Student: The target is a phage tail assembly protein from Chromobacterium, possibly just one domain of it, and the binder is an antibody Fv with a heavy chain (HC) and a light chain (LC). Here are the two sequences I have.
Target: MAVKEYQLSAPIEAHGETLTVLSLSQPTNRQVQEIGMLPYRVSDDGTPQPLPQWCARYIAKSASIPPSSVDQIALHDFNELCWAMVGFFMKPESKP
Starting binder: VH: EVQLVQSGAEVKKPGESLKISCKGSGYSFTSSFIGWVRQMPGEGLEWLGIIYPRNSKTKYSPSFQGQVTISVDKSINTAYLHWSSLKASDTAMYFCARTVSYSLEGVIIPGYFDPWGQGTLVTVSS VL: EIQMTQSPSTLSASVGDRVTITCRASQSTYFLIAWYQQKPGKAPKLLIYKADELESGVPSRFSASGSGTEFTLTISGLQPDDFATYYCQQHMFWSYAFGQGTKVEIK

This is the structural model for those sequences.
Amino acid sequence: MAVKEYQLSAPIEAHGETLTVLSLSQPTNRQVQEIGMLPYRVSDDGTPQPLPQWCARYIAKSASIPPSSVDQIALHDFNELCWAMVGFFMKPESKP
Amino acid sequence: EVQLVQSGAEVKKPGESLKISCKGSGYSFTSSFIGWVRQMPGEGLEWLGIIYPRNSKTKYSPSFQGQVTISVDKSINTAYLHWSSLKASDTAMYFCARTVSYSLEGVIIPGYFDPWGQGTLVTVSS
Amino acid sequence: EIQMTQSPSTLSASVGDRVTITCRASQSTYFLIAWYQQKPGKAPKLLIYKADELESGVPSRFSASGSGTEFTLTISGLQPDDFATYYCQQHMFWSYAFGQGTKVEIK
Repeated sequence: MAVKEYQLSAPIEAHGETLTVLSLSQPTNRQVQEIGMLPYRVSDDGTPQPLPQWCARYIAKSASIPPSSVDQIALHDFNELCWAMVGFFMKPESKP
Repeated sequence: EVQLVQSGAEVKKPGESLKISCKGSGYSFTSSFIGWVRQMPGEGLEWLGIIYPRNSKTKYSPSFQGQVTISVDKSINTAYLHWSSLKASDTAMYFCARTVSYSLEGVIIPGYFDPWGQGTLVTVSS
Repeated sequence: EIQMTQSPSTLSASVGDRVTITCRASQSTYFLIAWYQQKPGKAPKLLIYKADELESGVPSRFSASGSGTEFTLTISGLQPDDFATYYCQQHMFWSYAFGQGTKVEIK
């Protein structure tokens, strides 16, 4: 399972530890089903838009951190992480 | 093998019209966007615009809006870059490239460029 | 429109060196960055897609990282074949921009 690291601009607290880096795993089909909503919608003009409420749940599962720890993430990092979650769903069509 | 083959080099005078071509093969031509990129002598790459061959939806770089026309003839898998009146400043190498598209909820979103055509050198001088 | 700024403009290095090229965006481009290699008189060639994914057939000495507004391309163990100009490109949903390029010269 692919893991990507994200350097936080400010530390957060998770599992009794201070984190400065998140390890992001690709969501599994089971995790998608547990959340019950994709982390994006495609607008009428064809532009993907992250859904922050749902992205937060994906971030928690992807980084293996509690939802309360996601609330601690700096707003700029949170925006970047939302797009990282959407990125797991954006597979280039010509790739095997 | 996916390939884009461009028309040959052109030598033109200011004020003349020109249409250069980019023929795609080895893939479904209507499934991907085609982009056009300019490279002036000794300079970097500049995006001109993209076109979706299925419906001819076109988006131009704001810097080039109104200066060139991008079109397709999907019956022969060919995209075109057209000038109605060339200027000496149009002297450059011109590349076409296929976008590698993303699909999201069935919507085709143009992505990065792969492959590129070999380039067409356009020289405009008195 | 998102502007891309590369540094350095020119880089001289020896075979075997580790070189790093930086690309900065005027606003976040998230993961929508690609890197290209161009040799004189040739078309650009894709190296990296989705900010850090290595294109098939590209040597493993090439790697890339970054998110937001700062991205890097690294060549670990520079080879003679790597003498070229490198470009970053953002492709934020129907809009495109390239960095000015970084020319890598063999010292």
Where on the target does this binder sit?

Tutor: On a surface built from three parts. Strands supply Lys4, Tyr40, Val42, Gly46, Thr47 and Pro48; helices supply Asn79, Glu80, Trp83, Gly87 and Phe89; and the tail adds Met90, Pro92, Glu93 and Lys95. So it is largely greasy, with charges at its edges. The HC reaches it entirely through CDR-H3. The LC uses all three of its CDRs, plus framework residues Tyr49 and Gly68. Residues are numbered sequentially along each chain.

Student: How far can I trust what you tell me about each change?

Tutor: Treat it as prediction. The structures and the outcomes alike are computed by a model, and no experiment has confirmed any of them. Each candidate alters the best design so far, which we call the template, and replaces it only if it is predicted to do better.

Student: Could HC tyrosine 102 to valine cost the binder some of its predicted grip on the target?

Tutor: Yes, the predicted grip loosens, and by a large margin. Tyr102, in CDR-H3, lies against target Met90 and Pro92. Val102 has no reliably placed contact at all. Valine is greasy too, but smaller and without a ring, so it probably fills too little of this space. The template keeps Tyr102.

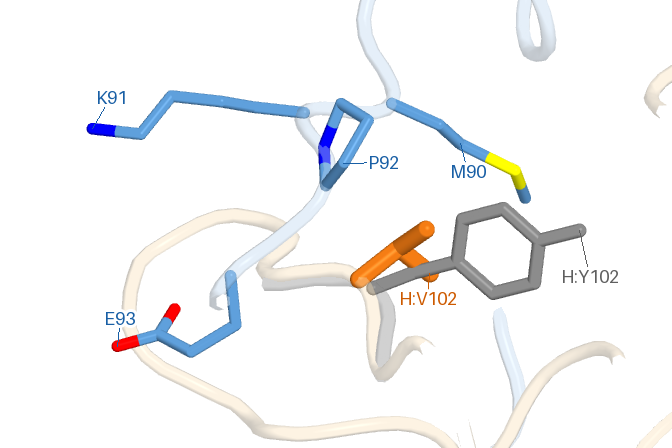
HC tyrosine 102 to valine beside target Met90, Lys91, Pro92 and Glu93, with the old side chain in gray, the new one in orange and the target's residues in blue. Throughout, dashed lines are the polar contacts of just the one model drawn; the discussion ignores those that don't recur across predictions.

Student: True or false: with HC glutamate 105 to tyrosine, the binder is no longer predicted to bind as well as the template.

Tutor: True, it is predicted to bind less well. Glu105, also in CDR-H3, rests along target Tyr40 and Val42, using the length of its side chain rather than a salt bridge. Tyr105 keeps only a marginal touch on Tyr40. The bulkier ring probably does not fit where glutamate did. The template stays as it is.

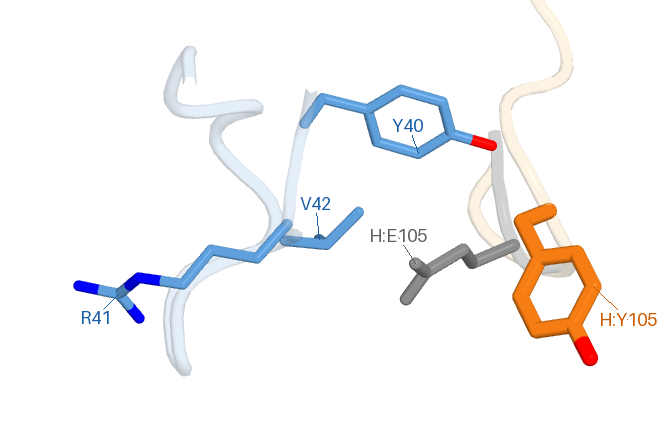
HC glutamate 105 to tyrosine, drawn with target Tyr40, Arg41 and Val42.

Student: Sort LC glutamate 55 to valine into one of three bins: stronger, weaker or unchanged predicted binding.

Tutor: Weaker, by prediction. Glu55, in CDR-L2, forms a salt bridge with target Lys95. Valine carries no charge to offer that lysine, and Val55 makes no lasting contact with the target. Nearby, LC Lys50 also loses its contact with target Pro92. The missing charge pair is the likeliest reason, and Glu55 remains in the template.

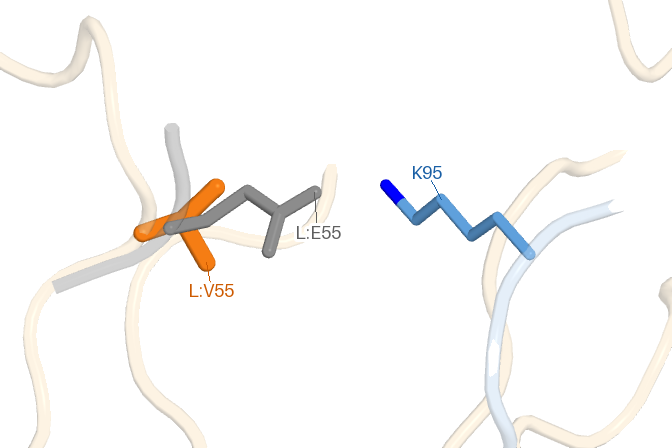
LC glutamate 55 to valine, drawn with target Lys95.

Student: I'm tempted to drop LC phenylalanine 93 to glycine from the panel. Would that mean missing a better predicted binder?

Tutor: No, drop it; predicted binding declines sharply. Phe93, in CDR-L3, fits against target Thr47, Pro48 and Trp83. Gly93 has no side chain to replace it, and no contact there can be placed with confidence. Losing a large greasy ring from a greasy patch probably explains the fall. Phe93 stays.

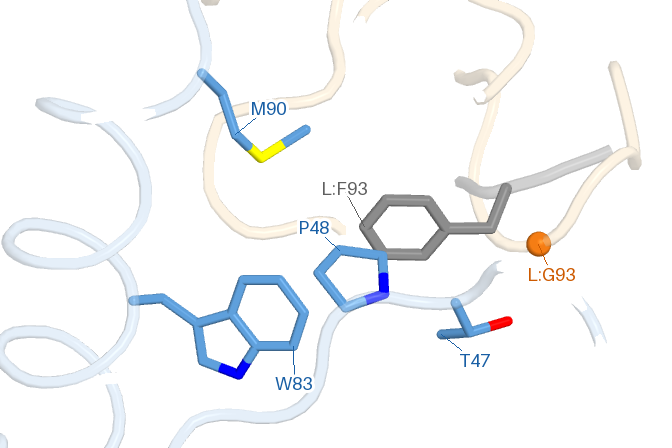
LC phenylalanine 93 to glycine, drawn with target Thr47, Pro48, Trp83 and Met90.

Student: If LC phenylalanine 31 to glutamine were the only difference from the template, would predicted binding remain the same?

Tutor: No, it would decrease, and by a lot. Phe31, in CDR-L1, presses against target Trp83, Gly87 and Met90. For Gln31 the model finds no dependable contact. Glutamine is polar and lacks a ring, so it is probably a poor partner for tryptophan and methionine. The template is unchanged.

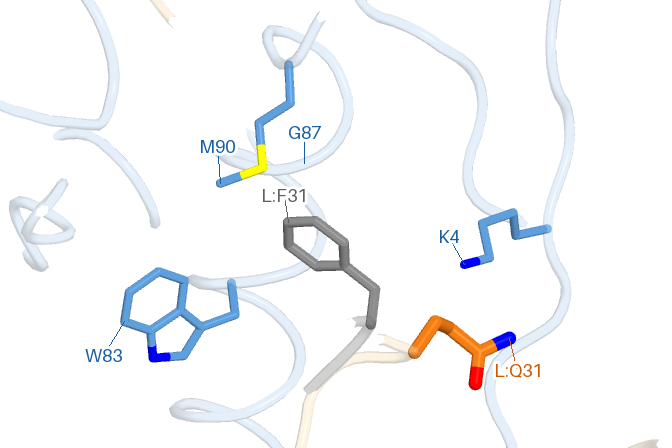
LC phenylalanine 31 to glutamine, drawn with target Lys4, Trp83, Gly87 and Met90.

Student: Good or bad for predicted binding: LC tyrosine 49 to glutamate?

Tutor: Bad, and severely so in the prediction. Tyr49 is a framework residue that covers target Pro92 and Lys95. Glu49 holds neither, even though its charge is opposite to that of Lys95. The loss spreads: HC Tyr112 and LC Lys50 both lose Pro92, and LC Phe31 loses Trp83. A new hydrogen bond from LC Tyr30 to Trp83 does not make up for it. Glutamate probably cannot replace the ring's greasy surface, so Tyr49 stays.

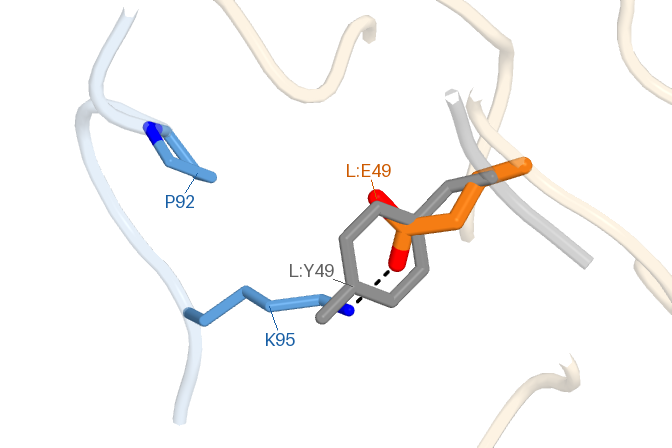
LC tyrosine 49 to glutamate, drawn with target Pro92 and Lys95.

Student: Back to an earlier position. Could HC tyrosine 102 to glutamate cost the binder some of its predicted grip?

Tutor: Yes, the predicted grip loosens greatly. The contacts of Tyr102 with target Met90 and Pro92 go, and Glu102 has no confidently modelled replacement. Valine is greasy and glutamate is charged, yet both do badly here. What they share is the lack of an aromatic ring, which is probably what this spot needs. The template keeps its tyrosine.

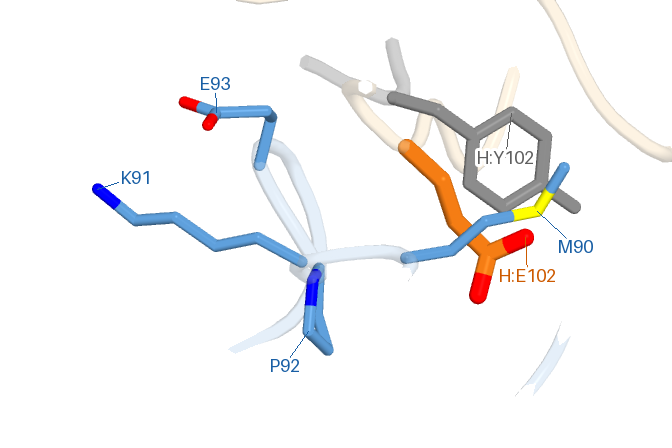
HC tyrosine 102 to glutamate, drawn with target Met90, Lys91, Pro92 and Glu93.

Student: True or false: with LC phenylalanine 93 to tyrosine, the binder is no longer predicted to bind as well as the template.

Tutor: True, it is predicted to bind less well, though the drop is smaller than with glycine. Tyr93 keeps its contact with target Thr47 but loses Pro48 and Trp83. The ring is still there, so the added hydroxyl is probably unwelcome in this greasy pocket. Phe93 stays in the template.

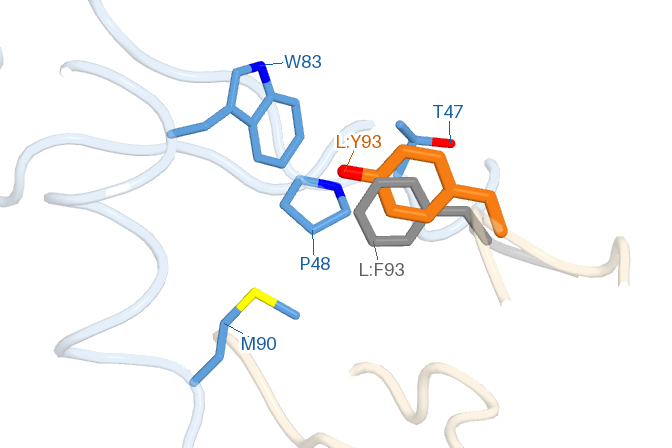
LC phenylalanine 93 to tyrosine, drawn with target Thr47, Pro48, Trp83 and Met90.

Student: Sort LC tyrosine 30 to histidine into a bin: stronger, weaker or unchanged predicted binding.

Tutor: Stronger, by prediction. Tyr30, in CDR-L1, hydrogen-bonds to target Asn79 and leans on Glu80 and Trp83. His30 instead hydrogen-bonds to Glu80 and Trp83 while still lying against Trp83. The backbone hydrogen bond from LC Gly68 to Glu80 is lost, but the balance is favorable. Histidine probably suits the spot by being both aromatic and polar, next to a tryptophan and an acid. It is carried forward, so the template now has His30.

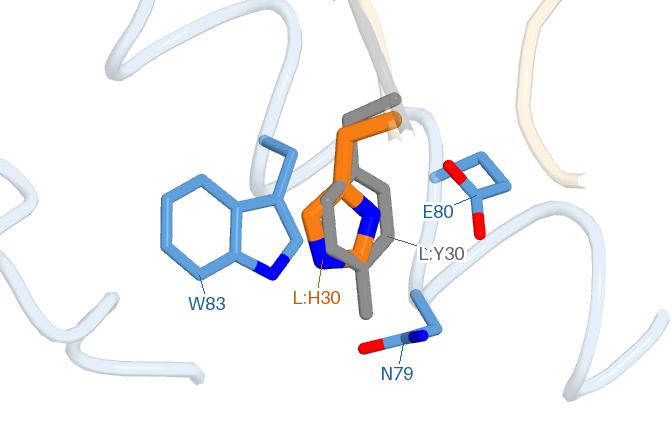
LC tyrosine 30 to histidine, drawn with target Asn79, Glu80 and Trp83.

Student: I'm tempted to drop the pair HC isoleucine 109 to leucine and HC tyrosine 112 to lysine. Would that mean missing a better predicted binder?

Tutor: No, drop it; predicted binding declines sharply. Both residues are in CDR-H3. Ile109 touches target Pro48 and Tyr112 touches Pro92, and neither replacement has a trustworthy contact. Trading a ring for a charged chain beside a proline looks like the harsher change, but the two substitutions come together, so the blame cannot be divided. Neither enters the template.

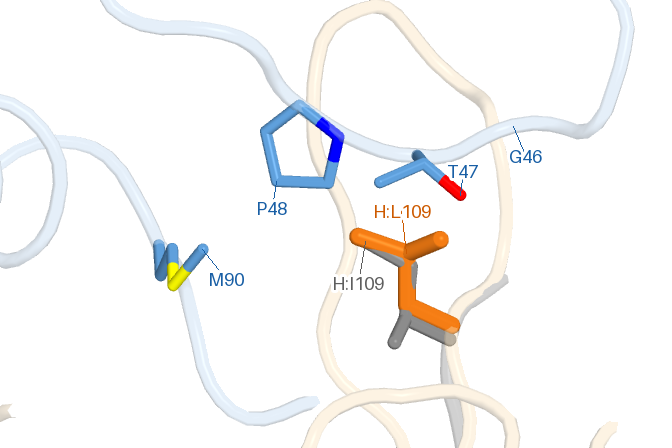
HC isoleucine 109 to leucine, drawn with target Gly46, Thr47, Pro48 and Met90.

Student: If LC tyrosine 49 to tryptophan were the only difference from the template, would predicted binding remain the same?

Tutor: No, it would decrease. Trp49 still covers target Pro92 but gives up Lys95. LC Lys50 suffers too, losing its hydrogen bond to the backbone of Met90 and its contact with Pro92. An aromatic ring alone is not enough here; tryptophan is probably too large and disturbs its neighbor. Tyr49 stays.

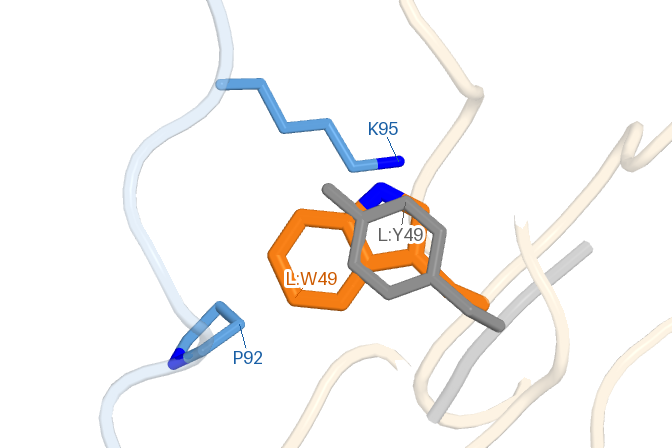
LC tyrosine 49 to tryptophan, drawn with target Pro92 and Lys95.

Student: Good or bad for predicted binding: HC tyrosine 112 to phenylalanine together with LC threonine 29 to valine?

Tutor: Good, by prediction. Phe112 keeps the contact with target Pro92 and adds Lys95, and HC Val100 gains Lys95 as well. Position 29, in CDR-L1, has no firm contact with the target before or after. The visible gains are therefore around Phe112, whose greasier ring probably suits the proline, but without separate tests the credit stays shared. Both substitutions join the template.

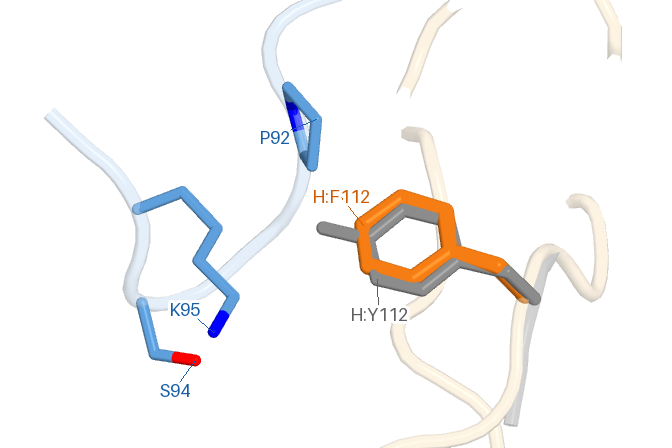
HC tyrosine 112 to phenylalanine, drawn with target Pro92, Ser94 and Lys95.

Student: Could LC aspartate 52 to leucine together with LC phenylalanine 93 to histidine cost the binder some of its predicted grip?

Tutor: Yes, the predicted grip loosens by a large margin. Asp52, in CDR-L2, has a salt bridge with target Lys4; Leu52 still touches Lys4 but cannot pair with its charge. His93 holds none of Phe93's contacts with Thr47, Pro48 and Trp83. Either loss could plausibly hurt, and this candidate cannot tell them apart. The template keeps Asp52 and Phe93.

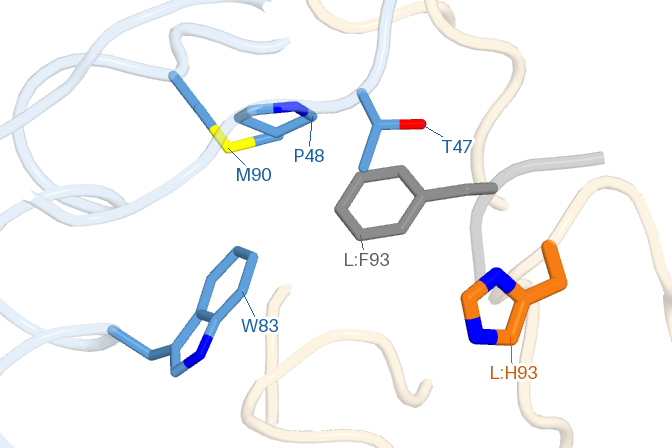
LC phenylalanine 93 to histidine, drawn with target Thr47, Pro48, Trp83 and Met90.

Student: True or false: with HC leucine 104 to tryptophan, the binder is no longer predicted to bind as well as the template.

Tutor: True, it is predicted to bind less well. Leu104, in CDR-H3, touches target Tyr40, Val42, Pro48, Phe89 and Met90. Trp104 gains Thr47 but loses Phe89 and Met90. Around it, HC Glu105 loses Tyr40 and Val42, and HC Val107 loses Val42. New contacts from HC Ser103 to Glu93 and LC Phe93 to Met90 do not compensate. The larger side chain probably crowds its neighbors, so Leu104 stays.

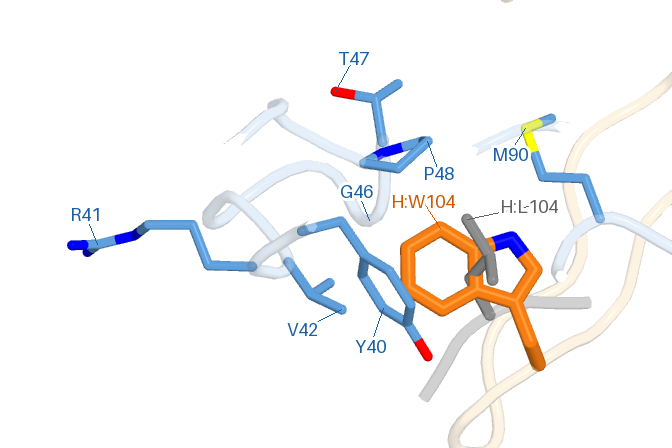
HC leucine 104 to tryptophan, drawn with target Tyr40, Arg41, Val42, Gly46, Thr47, Pro48 and Met90.

Student: Sort LC leucine 32 to phenylalanine into a bin: stronger, weaker or unchanged predicted binding.

Tutor: Stronger, by prediction. Leu32, in CDR-L1, only grazes target Met90. Phe32 sits firmly against both Met90 and Trp83. A larger, aromatic side chain probably reaches more of this greasy surface. Phe32 joins the template.

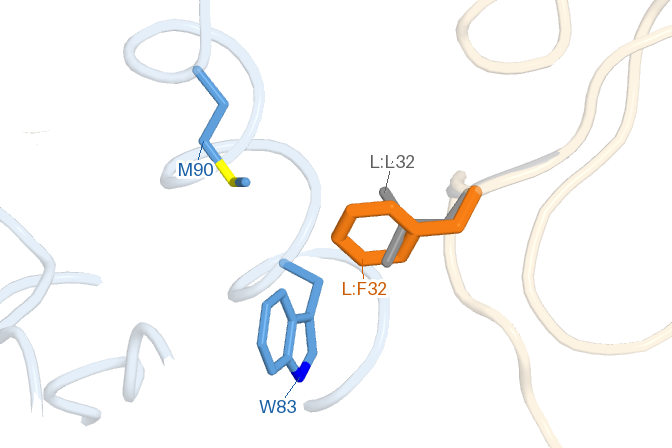
LC leucine 32 to phenylalanine, drawn with target Trp83 and Met90.

Student: I'm tempted to drop LC serine 28 to phenylalanine. Would that mean missing a better predicted binder?

Tutor: No, drop it; predicted binding declines sharply. Ser28, in CDR-L1, hydrogen-bonds to target Glu80. Phe28 cannot do that with its side chain, and it makes only faint contact with His76, Asn79 and Glu80. LC Gly68 regains its backbone hydrogen bond to Glu80, but that is not enough. A bulky greasy ring is probably a poor match for this polar edge. Ser28 stays.

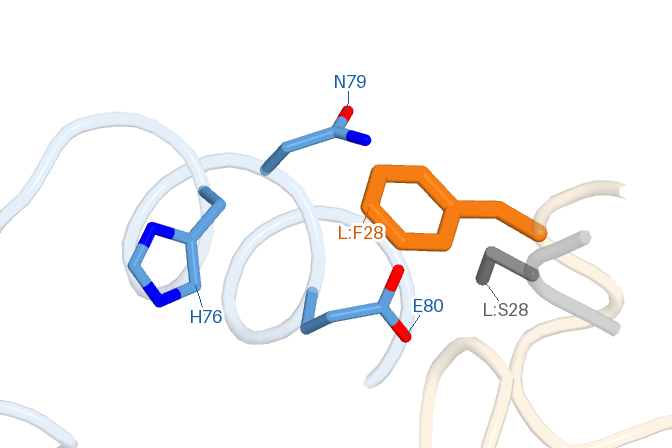
LC serine 28 to phenylalanine, drawn with target His76, Asn79 and Glu80.

Student: If HC glutamate 105 to glutamine were the only difference from the template, would predicted binding remain the same?

Tutor: Yes, it would remain about the same. Gln105 touches target Tyr40 and Val42 just as Glu105 does. The two side chains are close in size and differ in charge, so the charge probably matters little here. With no predicted gain, the template keeps glutamate.

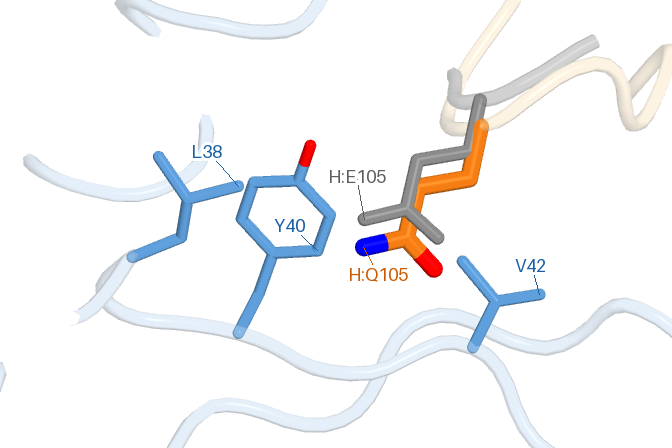
HC glutamate 105 to glutamine, drawn with target Leu38, Tyr40 and Val42.

Student: Which design finishes as the best?

Tutor: The template carrying LC His30, LC Val29, HC Phe112 and LC Phe32. It is predicted to bind far better than the starting design. Its model also shows a salt bridge from HC Asp114 to target Lys95, absent from the starting interface.
Final binder: VH: EVQLVQSGAEVKKPGESLKISCKGSGYSFTSSFIGWVRQMPGEGLEWLGIIYPRNSKTKYSPSFQGQVTISVDKSINTAYLHWSSLKASDTAMYFCARTVSYSLEGVIIPGFFDPWGQGTLVTVSS VL: EIQMTQSPSTLSASVGDRVTITCRASQSVHFFIAWYQQKPGKAPKLLIYKADELESGVPSRFSASGSGTEFTLTISGLQPDDFATYYCQQHMFWSYAFGQGTKVEIK

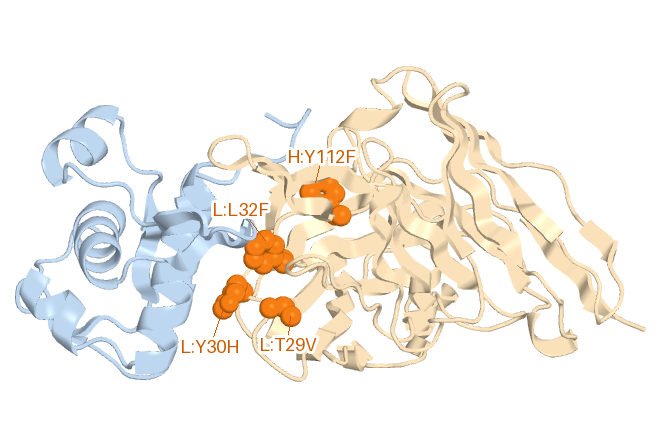
The whole final complex, with the target in pale blue, the binder in pale orange, and the side chains that differ from the start as orange spheres.

Student: So what does this target want from a binder?

Tutor: The predictions favor rings over its greasy center. On the LC, that means phenylalanine at 31, 32 and 93 around target Trp83, Met90, Thr47 and Pro48. Position 93 is strict: even tyrosine is predicted to be worse. On the HC, Tyr102 covers Met90 and Pro92, and both non-aromatic replacements fail badly in the predictions.

Size matters as well. The predictions favor leucine over tryptophan at HC 104, and tyrosine over both tryptophan and glutamate at LC 49. At HC 105, glutamate and glutamine are predicted to be equivalent, while tyrosine is worse.

Student: And the charged edges?

Tutor: There the predictions favor matching polarity. LC Glu55 pairs with target Lys95, and losing it is costly in the model. LC Asp52 pairs with Lys4 and looks worth keeping, though it was changed only alongside Phe93. Near Glu80, a small polar serine at LC 28 and a histidine at LC 30 are favored; a bulky greasy residue at 28 is one to avoid.

HC Phe112 looks good against Pro92 and Lys95, but it arrived with LC Val29, and the poor result for lysine at 112 came with a change at 109. Those two lessons remain tentative.